# Tuning a nanobody against TrbA

The starting design is a nanobody that lays its three CDR loops and part of its framework against conjugal transfer protein TrbA from Ruminococcus. Every structure here is computed, and every verdict on binding is predicted rather than measured.

Target: MIKINLLKLLKERGMTQSELSEITGIRPSTICDMCNNNCAFLKLENIDKICSKLDCKLENFIEIVPSAERTDNESIKFI

Starting design: QVQLQESGGGLVQPGGSLRLSCAASGRIDSNYNMSWFRQAPGKEREFVAVAFRKGGMTFYADSVQGRFTVSRDDAKNTVYLQMNSLKPEDTAVYYCAIRVPLDDYDDRKYWGQGTQVTVSS

Backbone model:
């Protein structure tokens, strides 16, 4: 499963989605969809802008996480 | 209740420098970021730079990266914009803004009245 960690990156920096939109020039709706993991696609240009501006590694922005499973009782682990 | 006053604008030759200041008055109890925007005639207002209170982080528009430096003096509630290597395309009204987060998605902005910067020979 692919997970976009943009909301976490913003919270760590005290930055709102509106501020990121202004800093990067990316449409507010596109940023909102990324924060909610509600994207059909990601433009490479937007990934480059975000990671460059936030000075973050690609692996901090997007990751592959295990599918949800019940391996250790009732809890589902997410990384 | 929060008021912003910009200063330092003026006429300068290409390649020159100016330093803008923006002093905030009133009580600001929350975490906030201080930013600069600009609006050239016939164009939309655009982001220039922001100085985050947290961590001393700064961010710049691509068009000014490496030429402009934003800084803040929290004791005076003042943000500065050092503008070097000025170009005619930097000509605009420069606006100071304070951004106070409302939630994770949006914020409230307080705007100054603007200061004119003109770069021409």
């Amino acid at each position: 499963m692919i997970k976009i960690n943009l909301l976490k990156l913003l919270k760590e920096r005290g930055m709102t989605q509106s501020e990121l939109s202004e800093i990067t020039g990316i449409r507010p709706s596109t940023i909102c969809d990324m924060c909610n993991n509600n994207c059909a696609f990601l433009k490479l240009e937007n990934i480059d802008k975000i990671c460059s501006k936030l000075d973050c590694k690609l692996e901090n922005f997007i990751e592959i996480v295990p599918s949800a499973e019940r391996t250790d009782n009732e809890s589902i682990k997410f990384i | 209740q929060v008021q912003l006053q910009e200063s330092g604008g003026g006429l300068v030759q290409p390649g020159g420098s100016l330093r803008l200041s923006c002093a905030a008055s009133g009580r600001i109890d929350s975490n906030y970021n201080m930013s600069w925007f600009r609006q050239a005639p016939g164009k939309e207002r655009e982001f220039v730079a922001v100085a985050f209170r947290k961590g001393g982080m700064t961010f710049y528009a691509d068009s000014v990266q490496g030429r402009f430096t934003v800084s803040r003096d929290d004791a005076k509630n003042t943000v500065y914009l050092q503008m070097n290597s000025l170009k005619p395309e930097d000509t605009a009204v420069y606006y100071c803004a304070i951004r106070v987060p409302l939630d994770d998605y949006d914020d409230r902005k307080y705007w100054g009245q603007g200061t004119q910067v003109t770069v021409s020979s």

Numbering runs sequentially along each chain, not by an antibody scheme. A target helix presents E19 to the binder's N33 and R99, and E22 to its F37, F47, R99 and K109. Nearby, the binder's F47, V50, F52 and F59 cover target M15 and I23. In CDR3, D104, Y105 and D107 reach target K11 and the stretch from T16 to S18.

## Trial 1: D104->G + Y105->W

This pair is predicted to be affinity-neutral and is not kept. The salt bridge to target K11 and backbone hydrogen bonds to Q17 and S18 disappear, while the tryptophan still rests against Q17. Those bonds seem dispensable, unless other changes compensate.

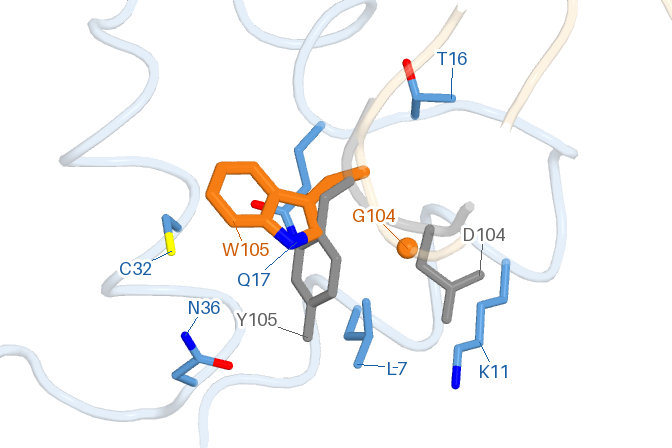
D104->G + Y105->W near target K11 and Q17, with old side chains gray, new ones orange and target residues blue. Here and below, any dashes link polar atoms that lie close in one sampled model; the text follows the consensus of the predictions, so the two can differ.

## Trial 2: D107->E

In the modelled complex, D107->E binds more favorably and becomes the running best. Glutamate keeps the hydrogen bond to target T16, and its longer side chain also lies against that residue. Binder N33 gains a hydrogen bond to the target's G14 backbone. These gains may outweigh CDR3's lost backbone pairing with target Q17 and S18.

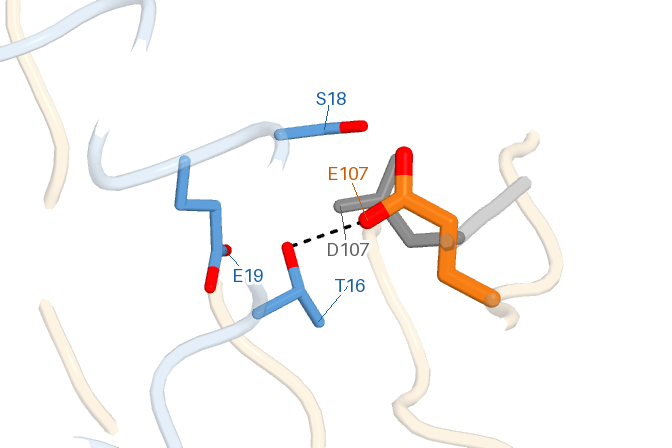
D107->E beside target T16, S18 and E19.

## Trial 3: Y105->T

The binder carrying Y105->T is predicted to underperform the running best. In that design the tyrosine touches and hydrogen-bonds to target N36. Threonine, probably too short to do the same, only grazes target Q17.

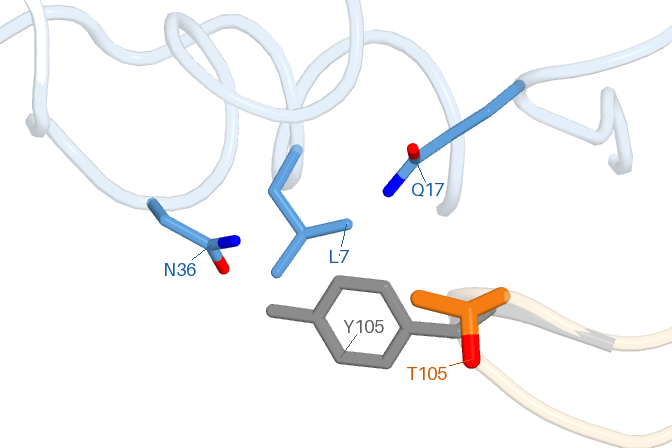
Y105->T with target L7, Q17 and N36.

## Trial 4: F52->P + R99->F

Once F52->P + R99->F is introduced, the computed interaction weakens. Proline gives up the ring's contacts with target G14, M15, E19 and I23. Phenylalanine at 99 still touches the helix but cannot form arginine's salt bridges to target E19 and E22. Either loss could be responsible.

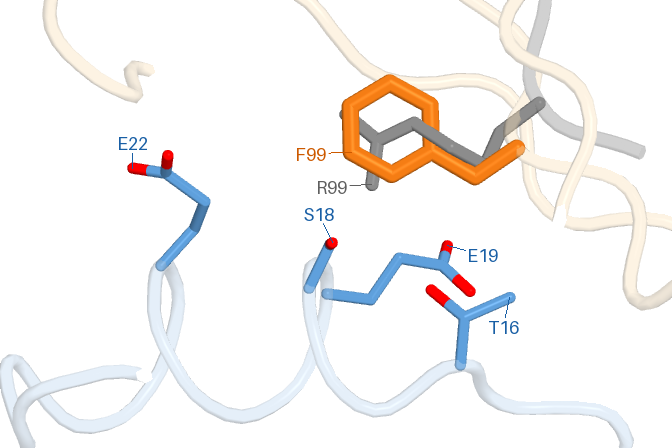
R99->F facing target T16, S18, E19 and E22.

## Trial 5: N33->L + R99->Q

In this model, N33->L + R99->Q leaves the binder far worse at binding. No reliable pose emerges, so the explanation rests on chemistry: leucine cannot make asparagine's hydrogen bonds to target G14 and E19, and glutamine offers the acidic helix no positive charge.

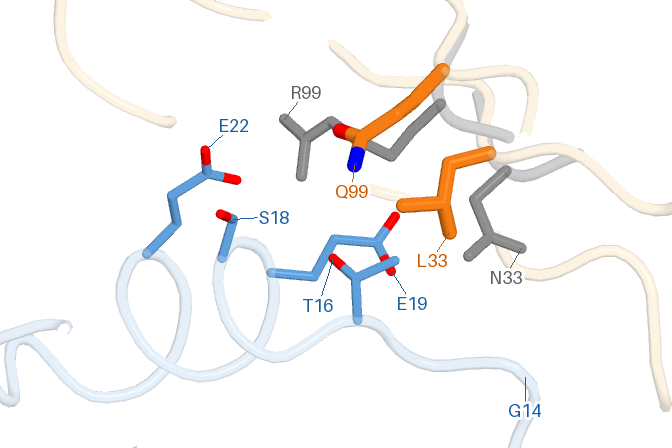
N33->L + R99->Q laid onto the earlier design's pose, near target G14, E19 and E22.

## Trial 6: F59->Y + Y105->F

These swaps come out affinity-neutral in the prediction, so the running best stands. Tyrosine at 59 keeps its contacts with target M15, I23 and K53 and adds a hydrogen bond to the K53 backbone. Phenylalanine at 105 loses the hydrogen bond to target N36 but touches Q17, C32 and N36. The effects may be small, or may cancel.

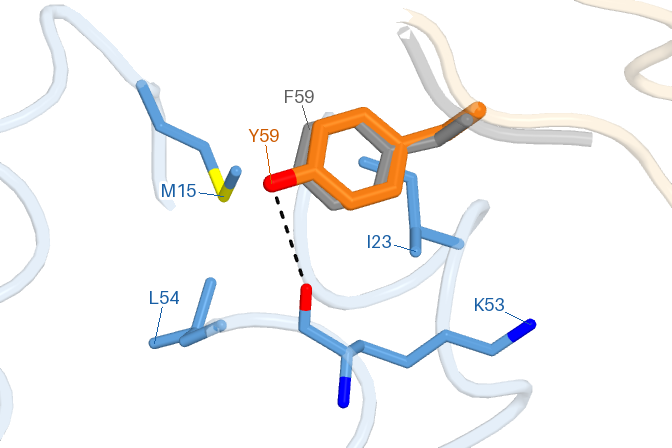
F59->Y among target M15, I23, K53 and L54.

## Trial 7: K54->I + D104->R

This variant is computed to bind more favorably, and both mutations carry forward. Isoleucine stays against target R13 but drops lysine's hydrogen bond to the E12 backbone. Arginine at 104 loses the salt bridge to target K11 and finds no lasting partner. The contacts do not explain the gain.

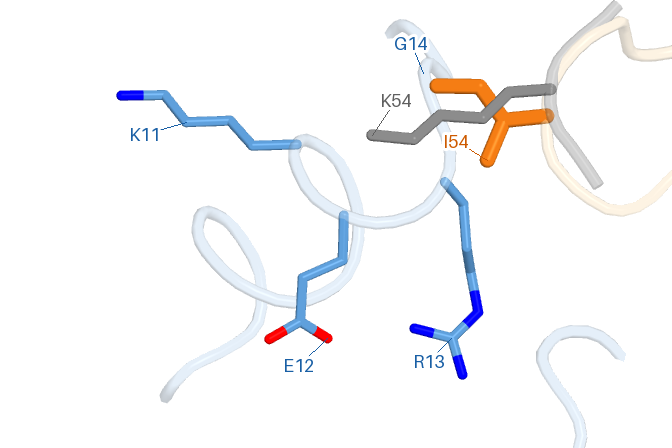
K54->I alongside target K11, E12, R13 and G14.

## Trial 8: Y105->V

With Y105->V, the binder is predicted to outperform the running best, and replaces it. Tyrosine by now leans on target Q17 rather than N36, and valine makes no consistent contact, so the benefit has no clear cause. The changed surroundings may be why a small residue is tolerated here when threonine was costly earlier.

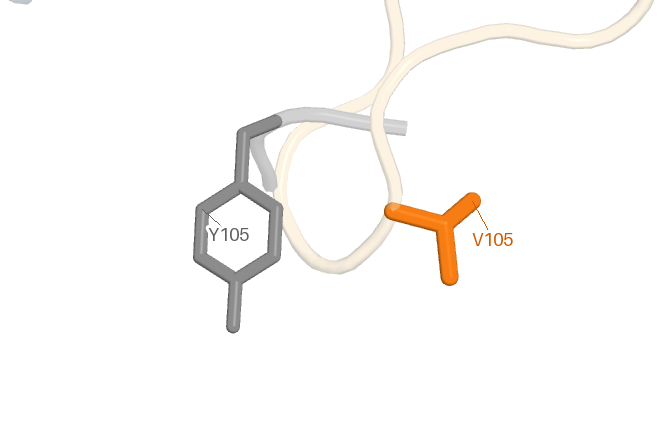
Y105->V, with the old binder laid onto the new pose and no target residue close enough to draw.

## Trial 9: M57->R + K109->A

With M57->R + K109->A in place, the predicted interaction strengthens, giving a new running best. Methionine only brushed target K53, whereas arginine hydrogen-bonds to its backbone. Alanine removes a lysine that by now scarcely reached target E22. The new bond is a plausible cause, though neither mutation is tested alone.

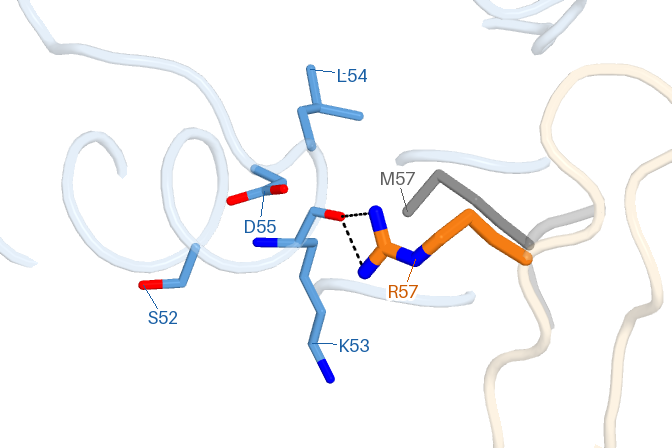
M57->R near target S52, K53, L54 and D55.

## Trial 10: F59->L

F59->L appears to leave the modelled binder much worse at binding. Leucine retains contact with target I23 but loses K53, and binder F52 slips off target E19. A salt bridge from binder D62 to target K53 does not compensate. The site probably needs the breadth of an aromatic ring.

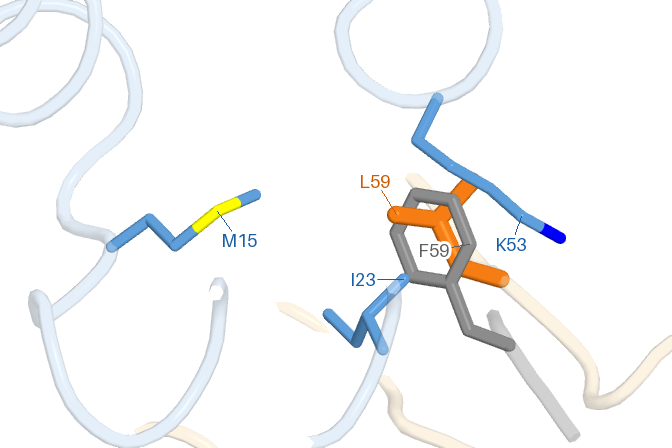
F59->L with target M15, I23 and K53.

## Trial 11: F52->V + V105->I

This pair sharply reduces predicted affinity. Where phenylalanine lay against target M15 and E19, valine just skims R13 and M15. Isoleucine at 105 adds only glancing contact with target Q17 and C32. The missing ring is the likelier cause, but it is not isolated.

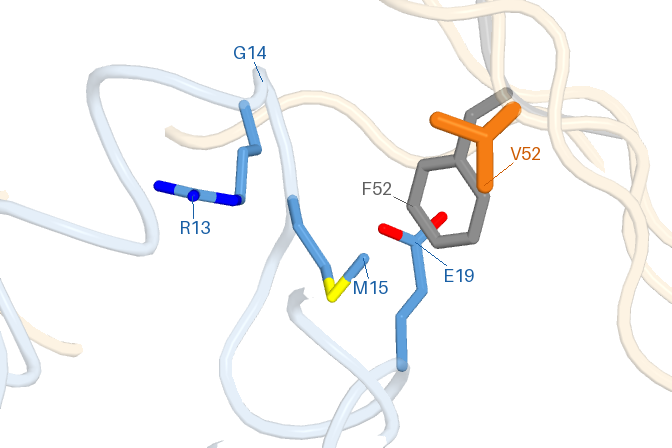
F52->V beside target R13, G14, M15 and E19.

## Trial 12: R99->H + L102->I

In the computed complex, this variant binds far less favorably than the running best. Histidine still touches target E19 but, being shorter and mostly uncharged, loses the salt bridge to E22. Neither residue at binder position 102 engages the target, which points toward the lost arginine.

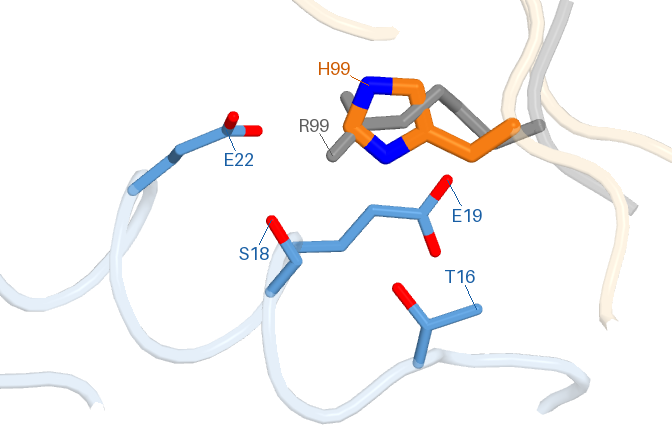
R99->H facing target T16, S18, E19 and E22.

## Trial 13: D103->S + E107->G

Carrying D103->S + E107->G, the binder falls short of the running best in predicted binding. Glycine surrenders the hydrogen bond and close fit with target T16, while serine brings a previously idle position into faint contact with target K11. Holding T16 seems worth having a negative charge near target E19.

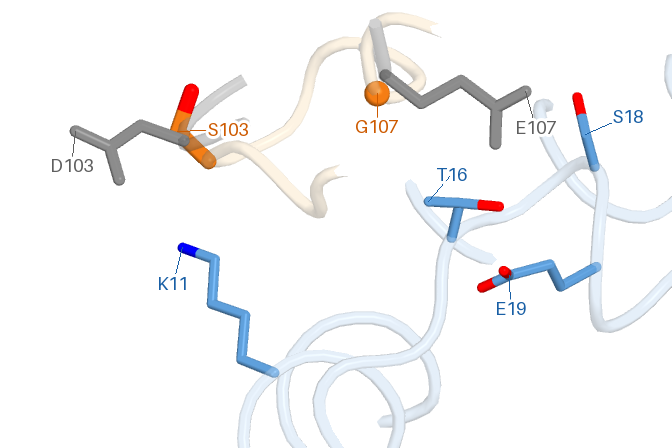
D103->S + E107->G with target K11, T16, S18 and E19.

## Trial 14: F52->L + E107->Y

Once these mutations are introduced, the predicted interaction weakens greatly. The variant cannot be placed with confidence, so its contacts are unknown. It may suffer from disturbing two supports together, the ring against target M15 and E19 and the glutamate on target T16.

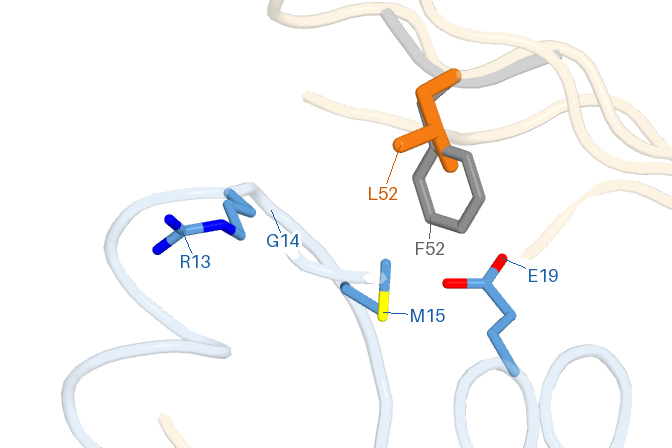
F52->L laid onto the earlier design's pose, near target M15 and E19.

## Trial 15: I54->V + F59->L

The model suggests that I54->V + F59->L makes a far poorer binder. Valine keeps target R13 and adds G14, while leucine again loses target K53. Since F59->L is very costly alone, it could account for the drop.

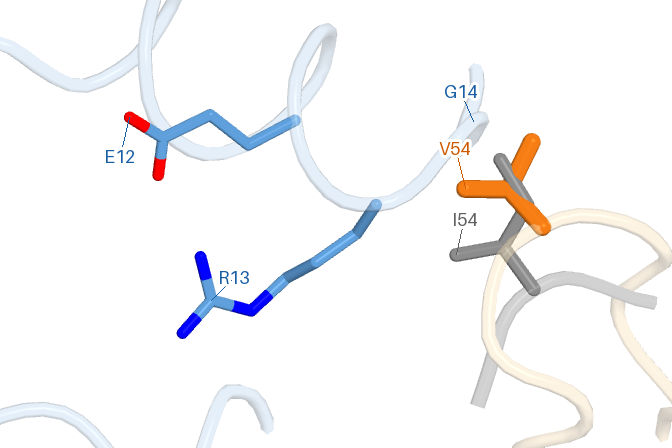
I54->V beside target E12, R13 and G14.

## Trial 16: P101->D + D103->G

This change is predicted to be strongly affinity-reducing. Proline nestled against target G14 and T16, and aspartate hardly reaches T16. Binder position 103 stays out of contact. Losing that fit may hurt, and removing a proline while adding a glycine could also loosen CDR3.

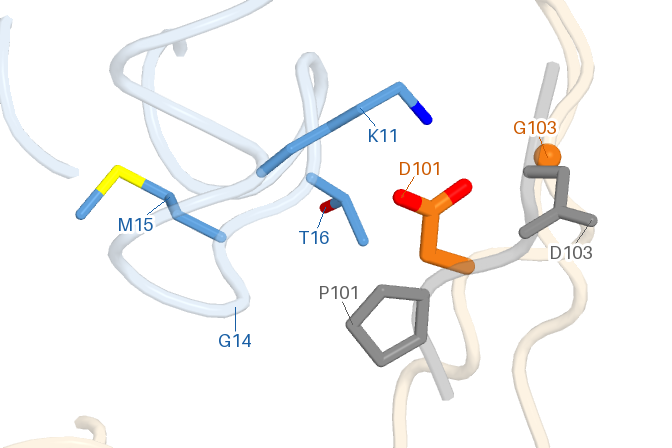
P101->D + D103->G near target K11, G14, M15 and T16.

## Trial 17: R57->K + F59->W

As modelled, this variant binds less favorably than the running best. Lysine keeps the charge but loses the hydrogen bond to the target's K53 backbone, merely brushing D55. Tryptophan holds target I23 and K53 and adds M15. The lost bond may be responsible, although the bulkier ring could contribute.

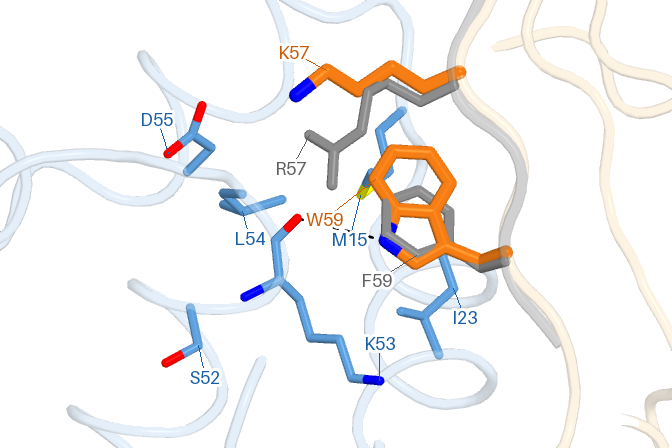
R57->K + F59->W among target M15, I23, K53 and D55.

## Trial 18: I54->V + F59->G

The binder with I54->V + F59->G is predicted to trail the running best by a wide margin. Valine again meets target R13 and G14, but glycine loses K53 and keeps only a trace of contact with I23. This fits a need for a ring at binder position 59.

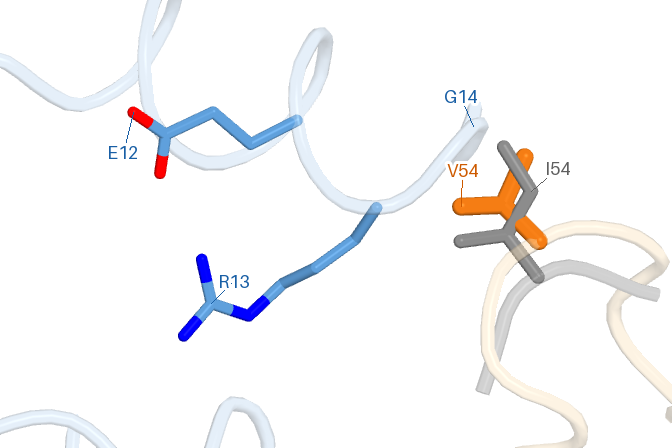
I54->V with target E12, R13 and G14.

## The final design and what the target wants

The overall best is the design from trial 9, carrying K54->I + M57->R + D104->R + Y105->V + D107->E + K109->A. It is predicted to bind far better than the start, with a confidently modelled interface.

Final design: QVQLQESGGGLVQPGGSLRLSCAASGRIDSNYNMSWFRQAPGKEREFVAVAFRIGGRTFYADSVQGRFTVSRDDAKNTVYLQMNSLKPEDTAVYYCAIRVPLDRVDERAYWGQGTQVTVSS

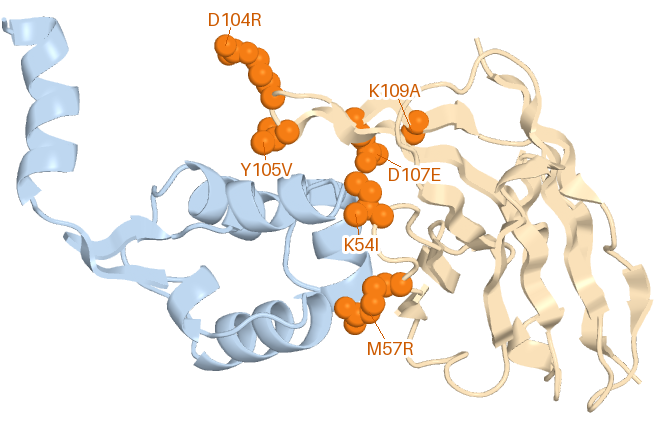
The whole final complex, with the target pale blue, the binder pale orange and side chains that differ from the start as orange spheres.

The predictions favor arginine at binder position 99 to pair with target E22, and a hydrogen-bonding residue such as N33 for target G14 and E19. They favor aromatic rings beside these: binder F52 against target M15 and E19, and phenylalanine or perhaps tyrosine at 59 against target I23 and K53. Framework F37 and F47 also cover the helix, though neither is varied.

At the edges, the models prefer binder E107 on target T16, binder P101 against the target's G14 loop, and binder R57 reaching the target's K53 backbone. Binder I54 rests on target R13, while positions 104, 105 and 109 need no steady contact. Several of these preferences come from paired mutations and remain inferences. The predictions argue against removing the charge at 99, shrinking the rings at 52 and 59, or giving up the hold on target T16.